Target, a DUF4258 domain-containing protein from Methanobacterium: MSEDGDIYEILSFLKDIPENKIVFTGHVKEKIKDREIPYDLIVNSILNETPLAISKQDFSKFKVKYPFKYDKSRYDLVIIILVEPVTKTLKVITTYKENVKKRVREDGS

Starting nanobody, numbered sequentially along the chain: QVQLQESGGGLVQAGGSLRLSCAVSGISRNFLFMYWYRQAPGKQRELVAIITLSGSTRYADSAKGRFTISRDNTKNTVYLQMDNLKPEDTAVYYCNAFGASRDYWGQGTQVTVSS

Predicted structure:
């Protein structure tokens, strides 16, 4: 199976995951506070938004981009997730804002 | 409607082999994770094997070296090859797929290993 197949299936998984299967570590919760990214924004993005982009980082680790709802004109919301196959949970490893100017320059030029 | 249907169970002598199949219907795409579980009478259901869409596998200690999980994504089917069977492997074997919002389970297939 190609990596493209895994990306397609993670999209389906993200659309269907129940909120109680999304978990954060204590370390990630502290990083969220330091980056001014609300916990609820992360959860609502996963549950209710279509990702702008997904890339595979490792066996079950993915980088997922969503609109940063508070300032879509300047930022994407990046979430690094790990899909835990035994517990059947989605573990949020980290999150950060990324400037959209980088994305537009690479696409539009 | 998604449905999982196991087949291939039966009665076999110790040391023998069986190949279980689980056909997935009612959905045009493959699940990211497919599983085999088993449950012996009076015991809790236990994980046997996991396979990802890309073909990576994980096994319970009791299955390592004797059982092989595989999948055919063109047929939306997962298999469990069971070799060197022991009476302790006697159980109902269940196919399971995790579709994020729902667990999908087959009805199970009986495997009985006689001494």
């Amino acid at each position: 199976m190609s990596e493209d197949g895994d990306i397609y299936e993670i999209l389906s998984f993200l659309k269907d995951i129940p909120e109680n299967k999304i978990v954060f570590t204590g370390h990630v919760k502290e990083k969220i506070k330091d980056r001014e990214i609300p916990y609820d924004l992360i959860v609502n993005s996963i549950l209710n938004e279509t990702p702008l982009a997904i890339s595979k980082q490792d066996f079950s680790k993915f980088k997922v981009k969503y609109p940063f709802k508070y300032d879509k004109s300047r930022y994407d919301l990046v979430i690094i997730i790990l899909v835990e196959p035994v517990t059947k949970t989605l573990k949020v490893i980290t999150t950060y804002k990324e400037n959209v100017k980088k994305r537009v320059r690479e696409d539009g030029s | 409607q998604v449905q999982l249907q196991e087949s291939g169970g039966g009665l076999v002598q110790a040391g023998g082999s069986l190949r279980l199949s689980c056909a997935v219907s009612g959905i045009s795409r493959n699940f990211l994770f497919m599983y085999w579980y088993r449950q012996a009478p009076g015991k809790q259901r236990e994980l046997v094997a996991i396979i990802t869409l890309s073909g990576s596998t994980r096994y319970a200690d009791s299955a390592k070296g004797r059982f092989t999980i595989s999948r055919d994504n063109t047929k939306n089917t997962v298999y469990l090859q069971m070799d060197n069977l022991k009476p302790e492997d006697t159980a109902v074997y269940y196919c399971n797929a995790f579709g994020a919002s729902r667990d999908y389970w087959g009805q199970g297939t009986q495997v009985t290993v006689s001494s």

All structures and changes in binding described here were predicted, not measured.

## Design 1: F98->W

Binder F98, in CDR3, lay against target F13 and K88. With F98->W, the design came out far ahead in the prediction and became the parent sequence. Tryptophan kept both contacts and added target V83, P85 and T89, so its larger ring system probably filled this mostly nonpolar patch better.

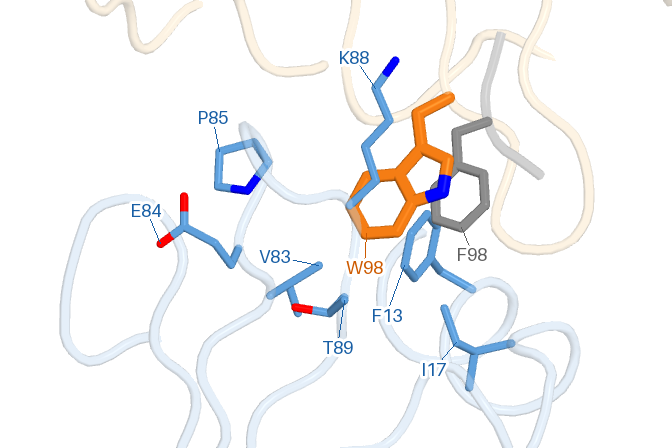
F98->W beside target F13, V83 and K88, with the old side chain gray, the new one orange and target residues blue. The close-ups each come from a single predicted structure, whose polar contacts are dashed; only those that persist from model to model count as bonds in the text.

## Design 2: Y35->R, T57->Y

Binder Y35 hydrogen-bonded to the backbone of target P85 and rested on P85 and K88, while binder T57 grazed target F59. The pair was predicted to be very damaging and was dropped. No reliable complex emerged; arginine may have sacrificed ring packing while bringing positive charge near target K88.

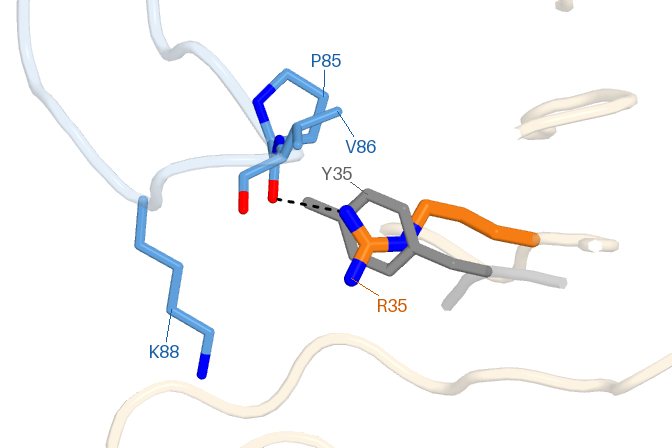
Y35->R beside target P85, V86 and K88.

## Design 3: S54->D, R58->N, W98->F, D103->R

Binder S54 hydrogen-bonded to target D6, R58 touched target F59, W98 occupied its patch, and D103 formed a salt bridge with target K88. This design badly underperformed in silico and could not be placed confidently. Besides shrinking the ring at 98, it plausibly set like charges against target D6 and K88.

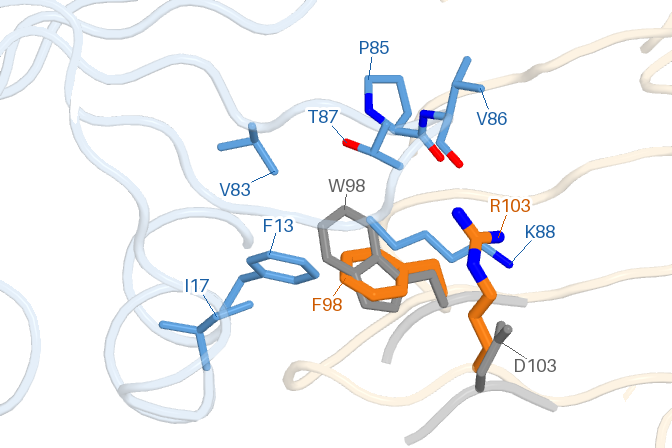
W98->F and D103->R, laid onto the parent's pose, near target F13 and K88.

## Design 4: S101->E

Binder S101, in CDR3, only brushed target D16 and P18. The mutation was predicted to be neutral and was not kept. Glutamate remained just as peripheral, which may explain why its charge mattered little.

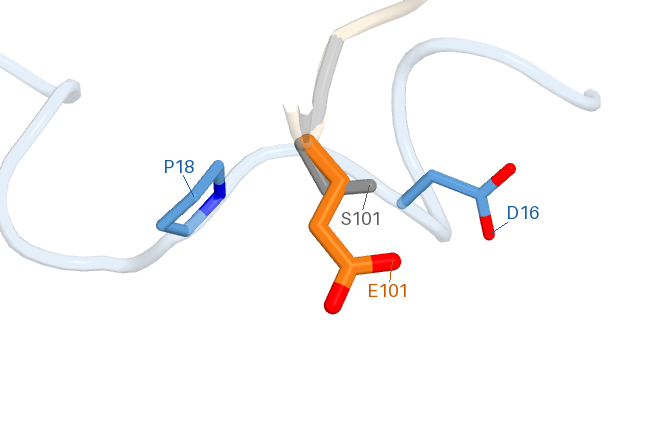
S101->E beside target D16 and P18.

## Design 5: W98->Y

Binder W98 contacted target F13, V83, P85, K88 and T89. Tyrosine came out far behind in the prediction, with no dependable binding geometry. Its smaller ring probably covered less surface, and its hydroxyl, which phenylalanine lacks, may have been costly to bury.

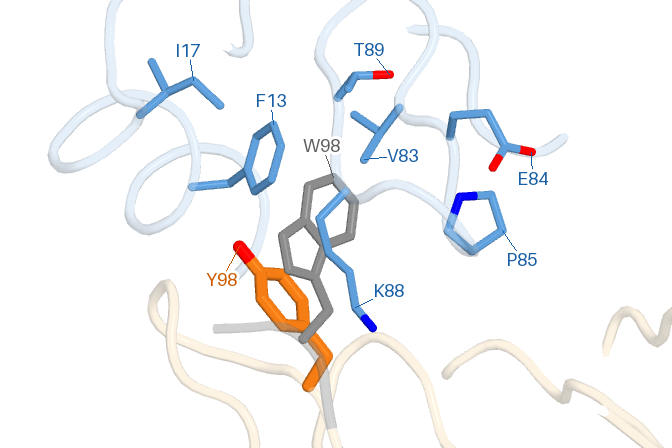
W98->Y among target F13, V83 and K88.

## Design 6: L53->A, S54->Y, S56->G, R102->T

In binder CDR2, L53 touched target E9, S54 hydrogen-bonded to target D6, and S56 met target F59; R102 in CDR3 had no steady partner. The combination outperformed the parent sequence in silico and replaced it.

Binder Y54 reached target D6, I10, K56, F59 and F62 and hydrogen-bonded to the F59 backbone. Binder A53 still touched target E9, while G56 largely withdrew from target F59. A second aromatic anchor seems the likeliest benefit, although no mutation was tested alone.

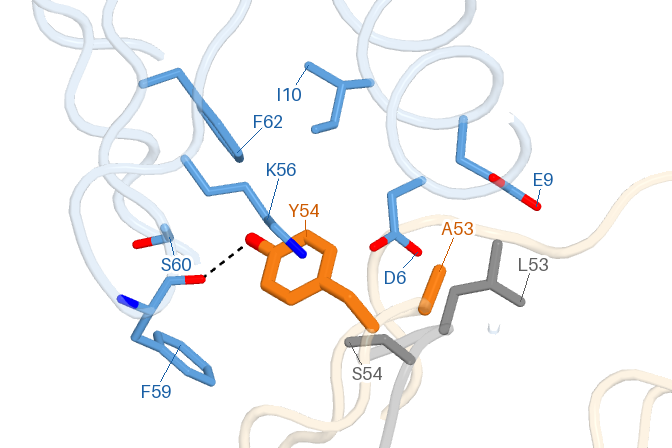
S54->Y and L53->A near target D6, E9, F59 and F62.

## Design 7: W98->F

In the new parent, binder W98 touched target F13, I17, V83, P85, K88 and T89. Reverting it was expected to hurt, so tryptophan stayed. Phenylalanine retained only target F13 and K88, again suggesting that this patch rewards a larger ring.

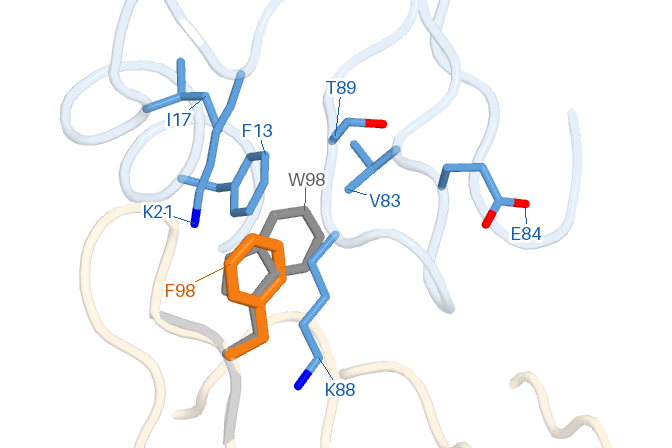
W98->F among target F13, I17, V83 and K88.

## Design 8: L32->F, T57->I

Binder L32, in CDR1, sat against target I10 and F13, and binder T57 skimmed target F59. The design was inferior by the score. Binder F32 traded target F13 for E9 and F62, while binder I57 stayed marginal. Binder Y54 lost target I10, so the added bulk may have disturbed neighboring packing.

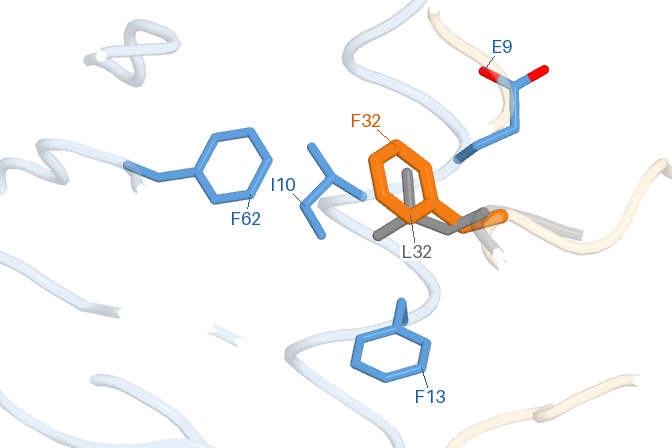
L32->F beside target E9, I10, F13 and F62.

## Design 9: Y35->N, Y54->F

Both binder tyrosines combined packing with a hydrogen bond to the target backbone, Y35 at P85 and Y54 at F59. Replacing them left the design behind in the prediction. Binder N35 scarcely reached target K88, and F54 kept only target D6, K56 and F62. Losing both hydrogen bonds and some packing probably contributed, in unknown shares.

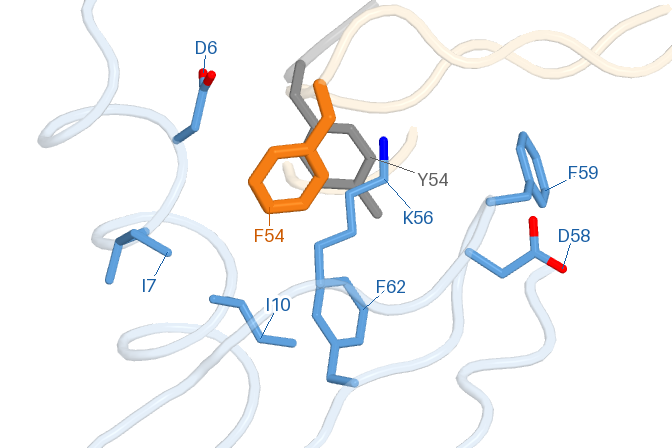
Y54->F near target D6, K56, F59 and F62.

## Design 10: Y54->D, G56->S, W98->F, A100->S

Binder Y54 and W98 filled their patches, G56 grazed target F59, and A100 touched target F13, D16 and I17. These mutations together were predicted to be damaging. The nanobody shifted, and its D54 formed a salt bridge with target K56 but lay near the negative D6. Both new serines made hydrogen bonds, to target K56 and S12, yet these polar gains apparently could not replace the lost aromatic packing.

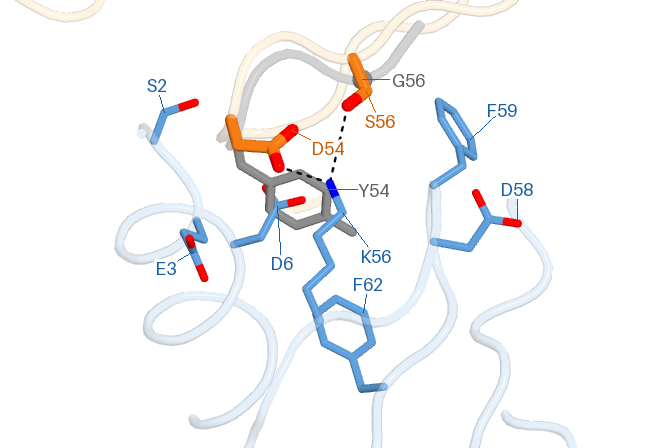
Y54->D and G56->S near target D6, K56 and F59.

## Design 11: F33->R

Binder F33, in CDR1, rested on target F13, S60, V83 and P85. Arginine was far inferior by the score and yielded no trustworthy complex. This largely hydrophobic surface probably offered little to compensate for stripping water from a charged group.

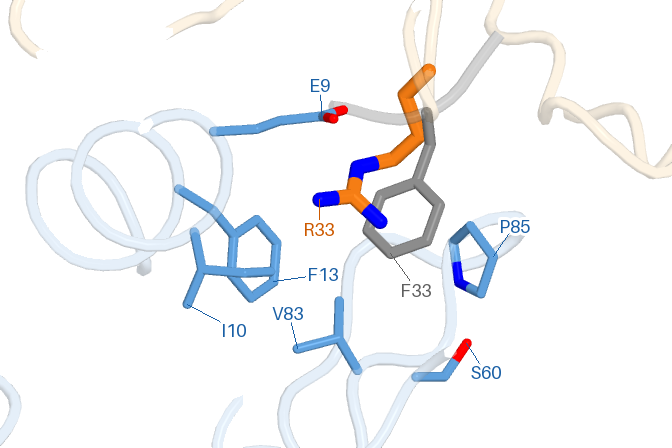
F33->R among target F13, S60, V83 and P85.

## Design 12: A100->K, S101->R

Binder A100 contacted target F13, D16 and I17, and binder S101 leaned on target P18. The double mutant underperformed in silico. Those contacts all survived, and binder K100 even added a salt bridge to target D16, so the contacts do not explain the result.

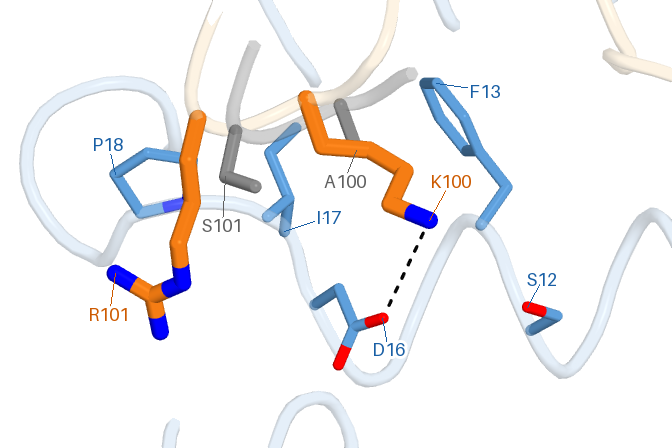
A100->K and S101->R beside target F13, D16 and P18.

## Design 13: I50->P

Binder I50, in CDR2, spanned target F59 and P85. Proline was expected to hurt binding. It kept only target F59, while binder F33 lost target P85 and binder Y54 lost target I10. Proline restricts the backbone and lacks an amide hydrogen, so it may have unsettled nearby residues.

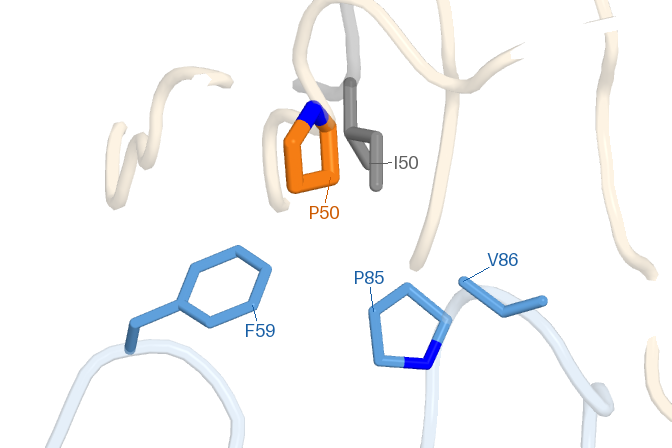
I50->P beside target F59, P85 and V86.

## Design 14: F33->L, A100->G

Binder F33 lay on target F13, S60, V83 and P85, and binder A100 on target F13, D16 and I17. The pair was predicted to be advantageous, giving a new parent sequence.

Binder L33 kept only target P85, and G100 made just glancing contacts. Meanwhile binder L32 gained target V83, and binder Y54 exchanged packing on target I10 and F59 for E9, losing its backbone hydrogen bond to F59 and gaining one to D6. Smaller residues may have let the interface settle differently, but neither mutation can be credited alone.

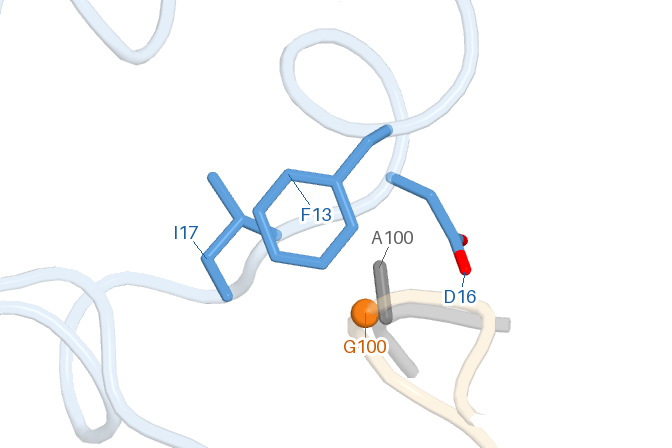
A100->G beside target F13, D16 and I17.

## Design 15: I50->R, Y54->D, G56->R, G99->N

Binder I50 touched target P85, and Y54 lay against target D6, E9, K56 and F62; both glycines were barely in contact. The design fell far behind in the prediction, without a credible bound arrangement. Removing an aromatic anchor while adding three charged residues to CDR2 was plausibly too disruptive.

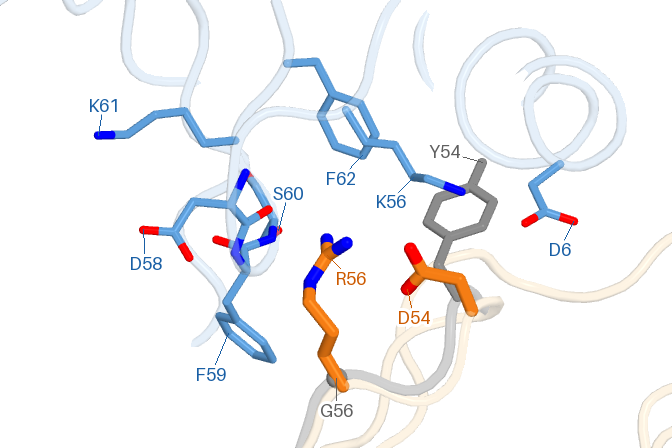
Y54->D and G56->R, laid onto the parent's pose, near target D6, K56 and F59.

## Design 16: Y54->S, W98->F

Besides packing, binder Y54 hydrogen-bonded to the backbone of target D6 and I10, while W98 touched target F13, I17, V83, K88 and T89. Restoring both starting residues proved inferior by the score. Serine hydrogen-bonded to target D6 and K56 but missed E9 and F62; phenylalanine gained target K21 but lost I17 and T89. Reduced aromatic coverage was the likely cost.

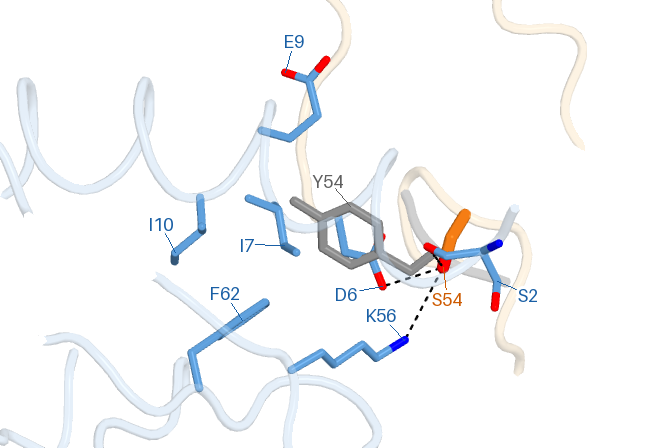
Y54->S near target D6, E9, K56 and F62.

## What the predictions favor

Design 14 was the best overall, far ahead of the start in the prediction and with a confidently modelled interface. It carried F33->L, L53->A, S54->Y, S56->G, F98->W, A100->G and R102->T.

Final sequence: QVQLQESGGGLVQAGGSLRLSCAVSGISRNFLLMYWYRQAPGKQRELVAIITAYGGTRYADSAKGRFTISRDNTKNTVYLQMDNLKPEDTAVYYCNAWGGSTDYWGQGTQVTVSS

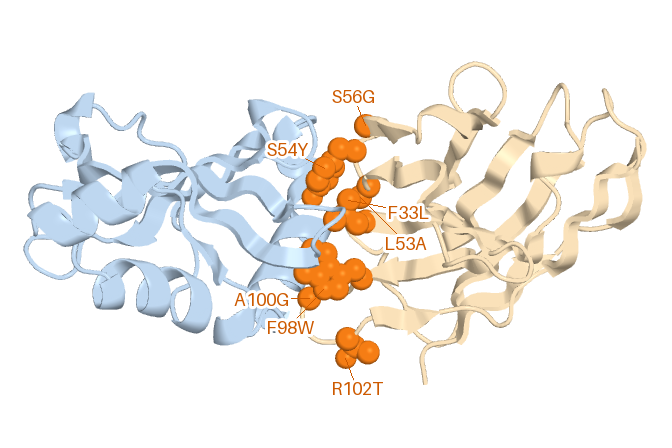
The final complex, with the target pale blue, the binder pale orange and side chains that differ from the start as orange spheres.

The predictions favor two large aromatic anchors on the binder. The best supported is tryptophan at 98, against target F13, I17, V83 and K88. The other, tested only in combinations, is tyrosine at 54, packing near target D6, K56 and F62 while hydrogen-bonding to the backbone.

Around them, the favored binder keeps aliphatic side chains at 32, 33 and 50, Y35 bonded to the backbone of target P85, and N96 and D103 as polar partners for target K88. Small residues suit binder positions 53, 56 and 100, at least in the combinations tried.

The predictions argue against smaller rings at binder position 98, arginine at 33 and proline at 50. Less directly, they disfavor replacing Y35 or Y54, enlarging L32, and trading aromatic packing for extra salt bridges or hydrogen bonds.